Substitutions in a nanobody against a Chloroflexota oxidoreductase protein

Our target is an oxidoreductase molybdopterin-binding domain-containing protein from Chloroflexota, or possibly one domain of it.

Target sequence: MTGTMPIQRNEMSEKIIITGLVNKPKEFGYSDLALLPDQIKDVSTLAAGREGVGVKLSAIMAVVEPKKDVQYITLEAEGDFAASIPLDAVLDQAIVWYGLDGGPLPVEKGGPIRFLIPDPAACGTDVVDQCANVKWLKSIEMSAERGRDIRPTTLRAHEELHEKEKRGEQSGL

Starting nanobody, 115 residues: QLQLVESGGGLVQAGGSMRLSCAASRNITNYTVGWHRQAPGKQRELVAKIMITLTFYADSVKGRFTISRDNTKNTVYLQMNSLKVEDTAVYYCAARRNGSEKTYWGQGTQVTVSS

Co-folded model of the target and the binder:
């Protein structure tokens, strides 16, 4: 029998760290997120069954000011989870769900901070998995190249991306 | 198929201003649009990019150039102020549908800044 130590509240991240290719890297906790514009006062209006408050990812991006070469964000979570997705695939709908009943989102709902894509079907049809819902979010790192991703993806999609870059084909806007 | 047509280039004195336009053949609400430039003998470089409402700028133009878009006119603009001789280049509009890998390019418009 393998024992998994329970995550104590004081070891769970109560803030997310925004870093990488940004002009203004920053940590956001509950109070920081609540002060941003573009609040979603009831997340359930966009994602059924998900009660509480959130904020658009675009509001966070406006504060941290991504650099011109950014194409990807890498979402890291408690438990060594990582997913790397194209920023432009999710920027118009992605939500940081951070509060319920006047406080941080409960851990059993994926809190204190959770990354949501309300309509995953809208994330496009390209060869790379472009959507992630990420519980227990620790950080968002911005990069020009795809970052760490532990989710199953097709090996072919990764190879095609590398081959395009070796040939000098346009890969960035 | 998306077609892009740049306009508004020409000759301008250093310190002057100019606005470039990029007219798209269809609605570009779900596109990321950028302006690139290529000076003689240099590699093409990204100058400015707009993703939804989020804007990005090369360090060399930050504070002087402003990218904006009007989705009702399917048009993206580059307002260039405090122009310098080193801003002389062919300026290209580029667009990519969000989440895709295909980039569409315009034919370019020449901007010449004289001292």
């Amino acid at each position: 029998m393998t024992g998994t130590m329970p995550i104590q509240r004081n070891e769970m991240s109560e803030k997310i760290i925004i870093t990488g290719l940004v002009n203004k890297p920053k940590e956001f906790g509950y109070s920081d997120l609540a002060l941003l514009p573009d609040q979603i006062k009831d997340v359930s209006t966009l994602a059924a069954g998900r009660e509480g408050v959130g904020v658009k990812l675009s509001a966070i991006m406006a504060v941290v000011e991504p650099k011109k070469d950014v194409q990807y964000i890498t979402l890291e979570a408690e438990g060594d989870f990582a997913a790397s997705i194209p920023l432009d695939a999710v920027l118009d709908q992605a939500i940081v769900w951070y509060g319920l009943d006047g406080g941080p989102l409960p851990v059993e709902k994926g809190g204190p901070i959770r990354f949501l894509i309300p309509d995953p079907a809208a994330c496009g049809t390209d060869v790379v998995d472009q959507c992630a819902n990420v519980k227990w979010l620790k950080s968002i790192e911005m990069s020009a190249e795809r970052g760490r991703d532990i989710r199953p993806t097709t090996l072919r999609a990764h190879e095609e991306l590398h081959e395009k870059e070796k040939r000098g084909e346009q890969s960035g806007l | 198929q998306l077609q892009l047509v740049e306009s508004g280039g020409g000759l301008v004195q250093a310190g002057g201003s100019m606005r470039l336009s990029c007219a798209a053949s269809r609605n570009i609400t779900n596109y990321t649009v950028g302006w690139h430039r290529q000076a003689p003998g240099k590699q093409r470089e990204l100058v400015a990019k707009i993703m939804i409402t989020l804007t990005f700028y090369a360090d060399s133009v930050k504070g002087r150039f402003t990218i904006s878009r009007d989705n009702t006119k399917n048009t993206v603009y580059l307002q260039m102020n405090s122009l310098k001789v080193e801003d002389t280049a062919v300026y290209y509009c580029a667009a990519r549908r969000n989440g895709s890998e295909k980039t569409y390019w315009g034919q370019g418009t020449q901007v010449t800044v004289s001292s």

The site includes a lysine-rich target loop from Pro66 to Val70, the adjoining Gln71, and a helical patch where hydrophobic Leu87 and Leu91 sit beside acidic Asp88 and Asp92. Numbering is sequential along each chain and follows no antibody scheme. Every structure and outcome here is computed, and none is measured. Each mutant alters the nanobody and is compared with the working design, the best so far.

What's leucine in place of Met51, in CDR2, likely to do to binding?

Prediction: Likely diminish it. Met51 rests against the target's Leu87, Asp88 and Leu91, whereas the mutant has no reliable bound pose. Leucine is also hydrophobic, but its branching may fit poorly where flexible methionine can adapt.

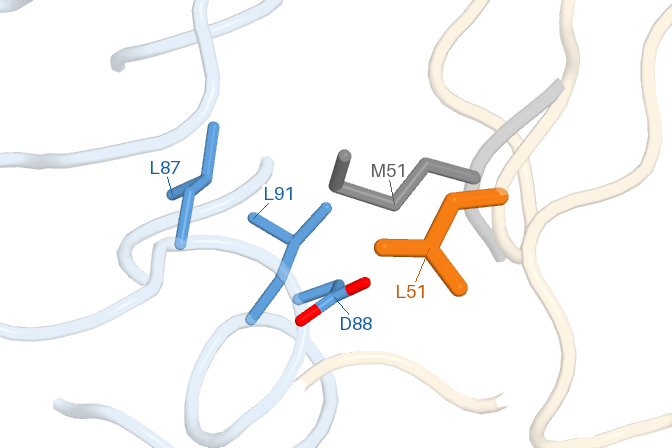
Leucine (orange) in place of Met51 (gray), overlaid on the earlier pose, with target Leu87, Asp88 and Leu91 (blue). The close-ups each come from a single predicted structure, whose polar contacts are dashed; the text follows the consensus of the predictions, so the two can differ.

What's the expected effect on binding of threonine in place of Asn30, phenylalanine in place of Met51 and tryptophan in place of Phe56?

Prediction: Negative. Asn30 in CDR1 has no stable partner, but Met51 covers the helical patch and Phe56 lies along target Pro66, Lys67 and Lys68. The mutant cannot be placed confidently. Added bulk in CDR2 may be responsible, though the three effects cannot be separated.

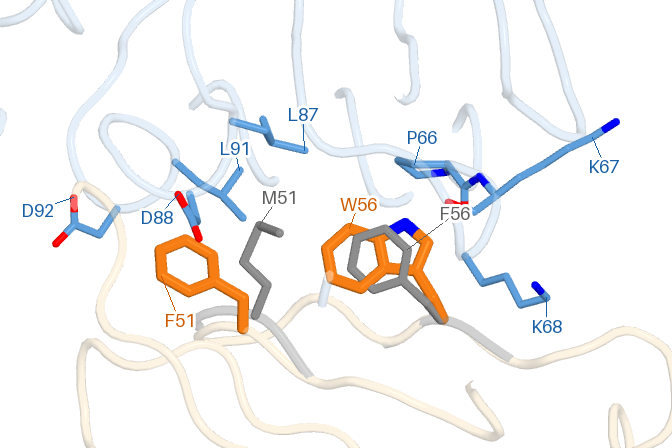
Phenylalanine and tryptophan in place of Met51 and Phe56, overlaid near target Pro66, Lys68, Leu87 and Leu91.

Is leucine in place of Asn98, in CDR3, expected to be affinity-enhancing or affinity-reducing?

Prediction: Expected to be reducing. Asn98 sits against target Asp88, and with leucine no convincing complex emerges. A polar amide is plausibly a better neighbor for a carboxylate than a hydrocarbon is.

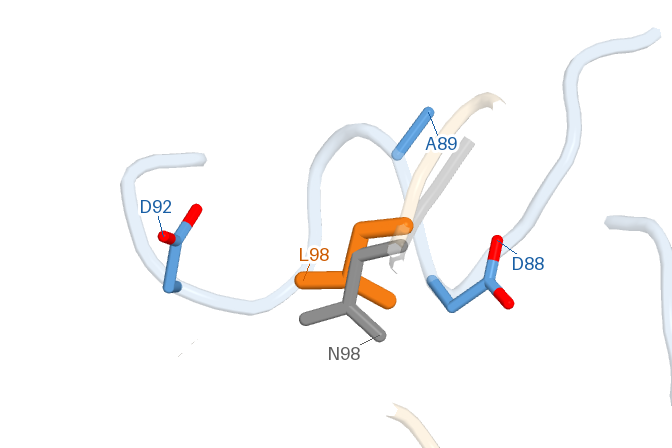
Leucine in place of Asn98, overlaid near target Asp88, Ala89 and Asp92.

True or false: relative to the working design, arginine in place of Gly99 would favor binding.

Prediction: False; it would disfavor binding. The backbone of this CDR3 glycine hydrogen-bonds to target Asp88 and Gln130. Arginine leaves the pose uncertain despite the acids nearby, perhaps because the loop needs glycine's small size or backbone freedom.

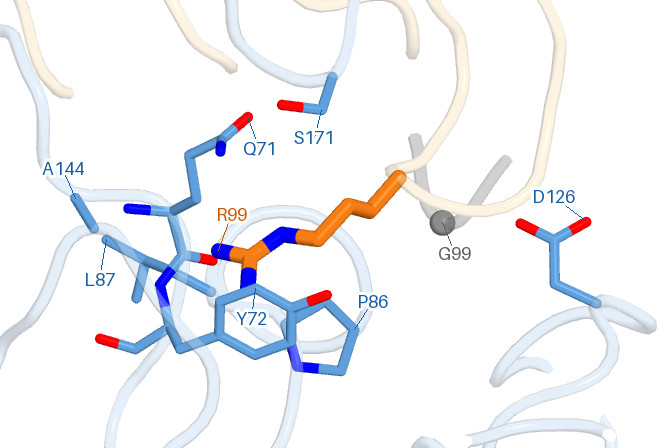
Arginine in place of Gly99, overlaid near target Gln71, Pro86 and Asp126.

Can a mutant with histidine in place of Gly34, tyrosine in place of Phe56 and phenylalanine in place of Tyr57 out-bind the working design?

Prediction: No, it falls short. Beforehand, Gly34 in CDR1 makes no lasting contact, Phe56 lines the lysine-rich loop, and Tyr57 grazes target Lys68. With no dependable pose afterward, we cannot assign the loss to any one substitution.

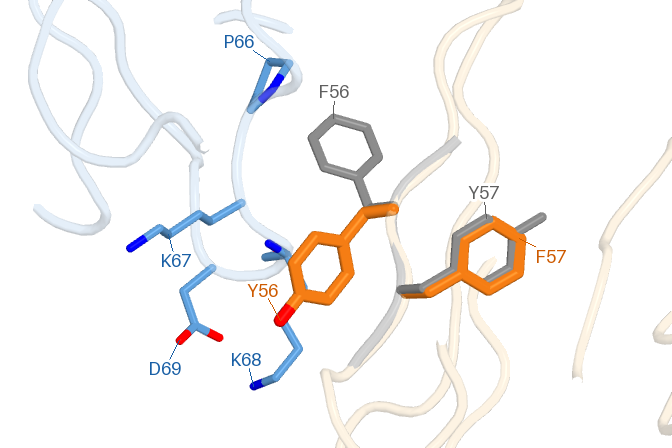
Tyrosine and phenylalanine in place of Phe56 and Tyr57, overlaid near target Pro66 through Asp69.

What's histidine in place of Gly99 likely to do to binding?

Prediction: Likely diminish it. Where glycine offers backbone hydrogen bonds to target Asp88 and Gln130, histidine gives no settled arrangement. Two different side chains now fare poorly here, suggesting a constraint of space or loop shape. We still hold the starting sequence.

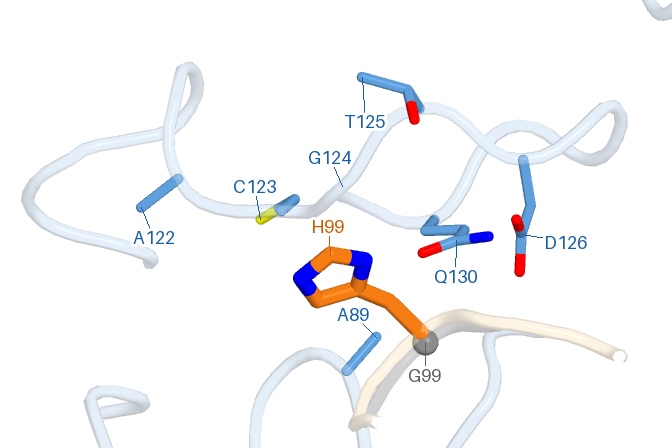
Histidine in place of Gly99, overlaid near target Ala89, Gly124 and Gln130.

What's the expected effect on binding of leucine in place of Phe56, glutamate in place of Arg97 and arginine in place of Ser100?

Prediction: Positive, and strongly so. Leu56 keeps the packing against target Pro66 and Lys68 while letting go of Lys67. In CDR3, Ser100 only brushes target Asp126, whereas Arg100 hydrogen-bonds to the backbone of target Gly124. Position 97 has no consistent partner either way. Elsewhere, Leu54 loses target Met61, and Gly99 its bond to target Gln130. This mutant alone cannot apportion the credit, and all three substitutions enter the working design.

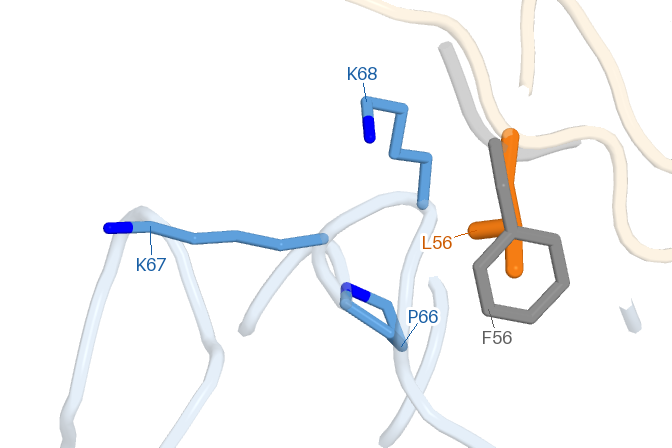
Leucine in place of Phe56, with target Pro66, Lys67 and Lys68.

Taken together, are threonine in place of Lys49, aspartate in place of Tyr57 and serine in place of Thr103 expected to enhance or reduce affinity?

Prediction: Expected to reduce it. Lys49 in CDR2 hydrogen-bonds to the backbone of target Lys68, Val70 and Leu173, while threonine, probably too short, just skims Lys68. Position 57 still grazes that lysine, position 103 loses a faint contact with target Leu173, and Leu54 regains target Met61. The missing hydrogen bonds are a plausible cause, though not an isolated one.

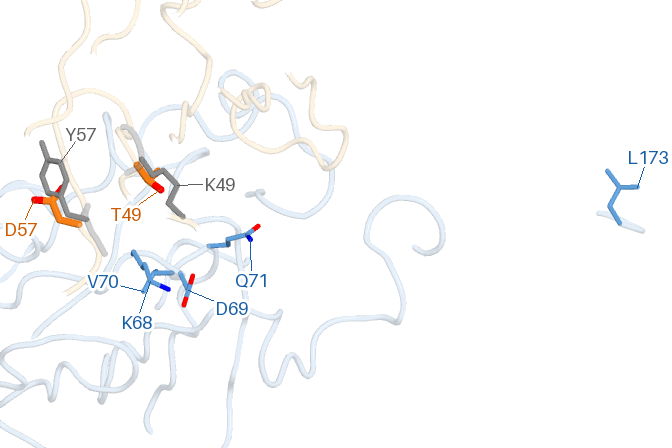
Threonine and aspartate in place of Lys49 and Tyr57, with target Lys68, Val70 and Leu173.

True or false: combining phenylalanine in place of Tyr31, glycine in place of Asn98 and serine in place of Thr103 would favor binding.

Prediction: False; it would disfavor binding. Asn98's packing on target Asp88 gives way to glancing contacts with target Asp88, Ala89 and Cys123. Position 31 in CDR1 stays unengaged, and position 103 remains marginal near the target's C-terminus. Losing the asparagine may matter, as its earlier replacement by leucine also suggests.

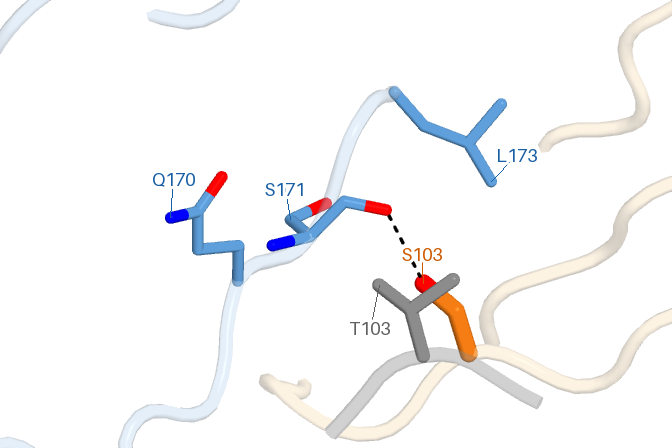
Serine in place of Thr103, with target Gln170, Ser171 and Leu173.

Can a mutant with methionine in place of Val33, tyrosine in place of Met51 and leucine in place of Thr103 out-bind the working design?

Prediction: No, it falls far short. Val33 and Thr103 hardly reach target Leu173, while Met51 sits on the helical patch. The mutant finds no trustworthy pose. A rigid ring at 51 may crowd that patch, but the other substitutions could contribute.

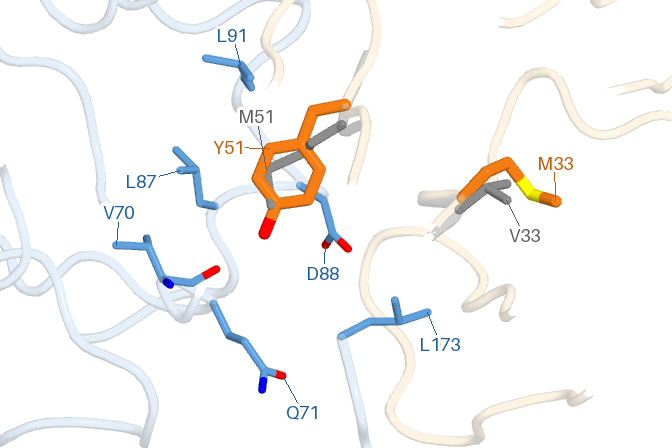
Tyrosine and methionine in place of Met51 and Val33, overlaid near target Leu87, Leu91 and Leu173.

What's tyrosine in place of Gly99 likely to do to binding?

Prediction: Likely diminish it greatly. In the working design, the Gly99 backbone bonds to target Asp88 and Thr125; with tyrosine, the complex is poorly defined. As with arginine and histidine, a large side chain seems incompatible with this close approach.

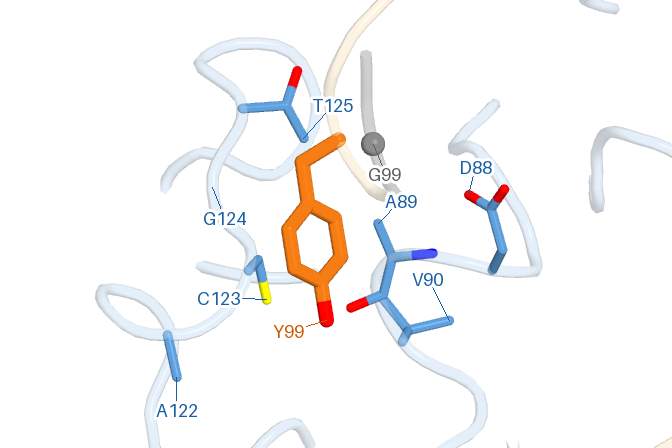
Tyrosine in place of Gly99, overlaid near target Asp88, Ala89 and Thr125.

What's the expected effect on binding of phenylalanine in place of Leu56?

Prediction: Negative, by a wide margin. The ring adds target Lys67 to the contacts with Pro66 and Lys68, and Leu54 recovers target Met61, but Thr32 in CDR1 loses a hydrogen bond to target Asp88. This reversal isolates Leu56 as important to the working design. The larger ring may shift how the whole nanobody sits, so extra local packing need not help.

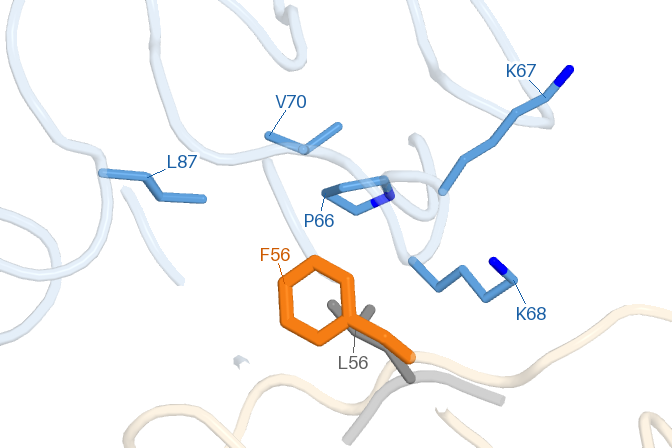
Phenylalanine in place of Leu56, with target Pro66, Lys67 and Lys68.

Is the combination of valine in place of Met51, histidine in place of Gly99 and alanine in place of Thr103 expected to be affinity-enhancing or affinity-reducing?

Prediction: Expected to be sharply reducing. Met51 and Gly99 both engage the target around Asp88, while Thr103 is peripheral, and no credible pose survives their joint replacement. Histidine at 99 is already unfavorable alone, and valine may lack methionine's reach.

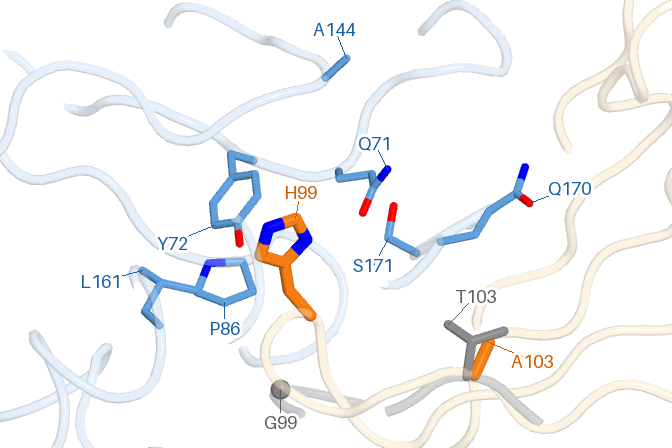
Histidine and alanine in place of Gly99 and Thr103, overlaid near target Gln71, Pro86 and Gln170.

True or false: alanine in place of Gly34, threonine in place of Tyr57 and serine in place of Ala58 would together favor binding.

Prediction: False; they would strongly disfavor it. Position 57 still brushes target Lys68, and position 58 still presses against it. Position 34 loses a light touch on target Leu173, against which Thr32 now packs. These modest shifts do not explain so large a loss.

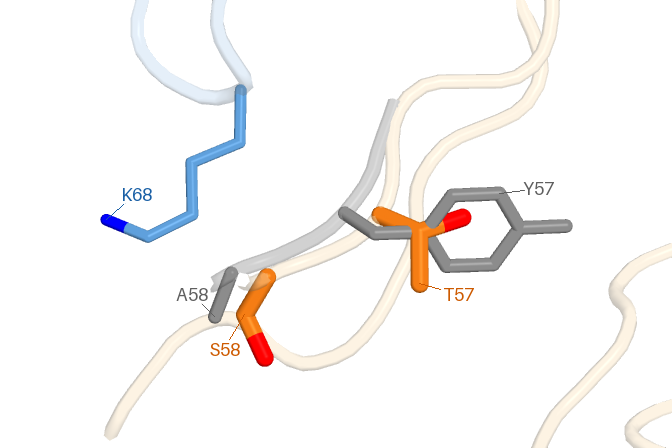
Serine and threonine in place of Ala58 and Tyr57, with target Lys68.

Can the mutant with valine in place of Ile52 out-bind the working design?

Prediction: Yes, it can. Both CDR2 side chains lie against target Leu91 and Asp92, so the contacts leave the gain unexplained. Valine, one carbon smaller, may fit more easily where hydrophobic surface meets charge. Val52 joins the working design.

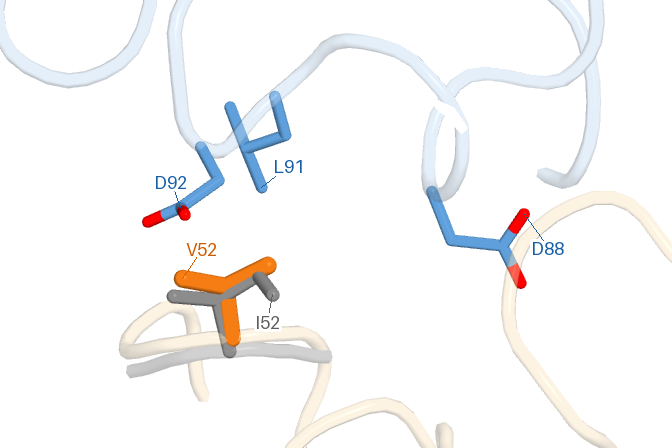
Valine in place of Ile52, with target Asp88, Leu91 and Asp92.

What's valine in place of Glu101 likely to do to binding?

Prediction: Likely diminish it severely. Glu101 in CDR3 forms a salt bridge with target Arg167. Valine has no charge to offer, which may be why the mutant lacks a well-defined pose.

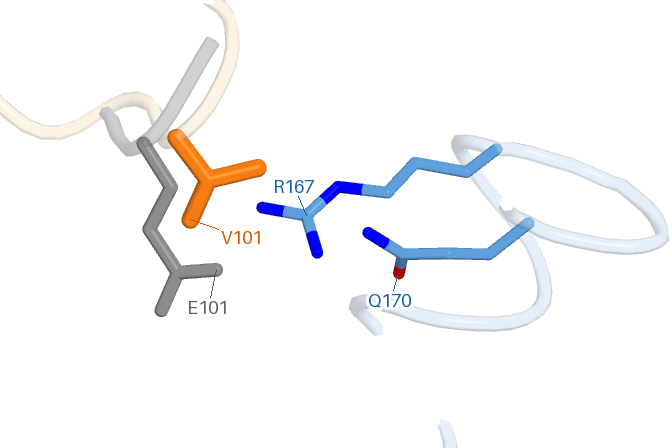
Valine in place of Glu101, overlaid near target Arg167 and Gln170.

What's the expected effect on binding of glutamine in place of Arg96?

Prediction: Negative, and heavily so. Arg96 in CDR3 hydrogen-bonds to target Gln71 and forms a salt bridge with target Asp88. Glutamine can also hydrogen-bond, yet the mutant cannot be positioned reliably, suggesting that arginine's charge or length is needed.

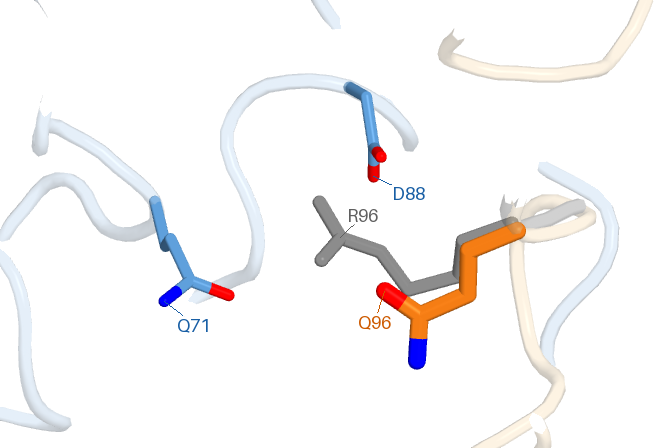
Glutamine in place of Arg96, overlaid near target Gln71 and Asp88.

The best design overall carries valine in place of Ile52, leucine in place of Phe56, glutamate in place of Arg97 and arginine in place of Ser100. It is predicted to bind far better than the start, with moderate confidence in the modelled interface.

Final sequence: QLQLVESGGGLVQAGGSMRLSCAASRNITNYTVGWHRQAPGKQRELVAKIMVTLTLYADSVKGRFTISRDNTKNTVYLQMNSLKVEDTAVYYCAARENGREKTYWGQGTQVTVSS

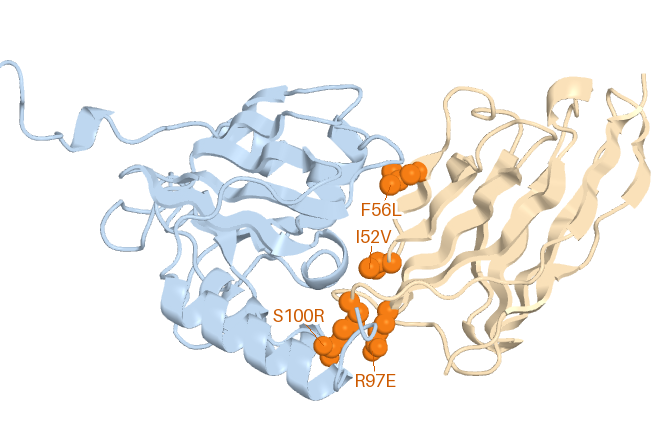
The final complex, with the target pale blue, the nanobody pale orange and the substituted side chains as orange spheres.

So what does this target want from a binder? In CDR2, the predictions favor nonaromatic hydrophobic side chains: Met51 and Val52 on the helical patch, Leu54 between target Pro66 and Leu91, and Leu56 on the lysine-rich loop. Ala58 and framework Leu46 pack against target Lys68, while the long Lys49 reaches that loop's backbone.

Around target Asp88, they favor polar partners: Thr32, Asn98, the backbone of Gly99 and positively charged Arg96. An acid at 101 answers target Arg167. Glu97 and Arg100 are retained, but neither is tested alone or holds a firm contact in the final complex.

The predictions argue against branching at 51, an aromatic ring at 56, leucine at 98, bulk at 99, and removing the charge at 96 or 101. Rings at 51 and a short side chain at 49 also look unfavorable, though that evidence comes only from combined substitutions.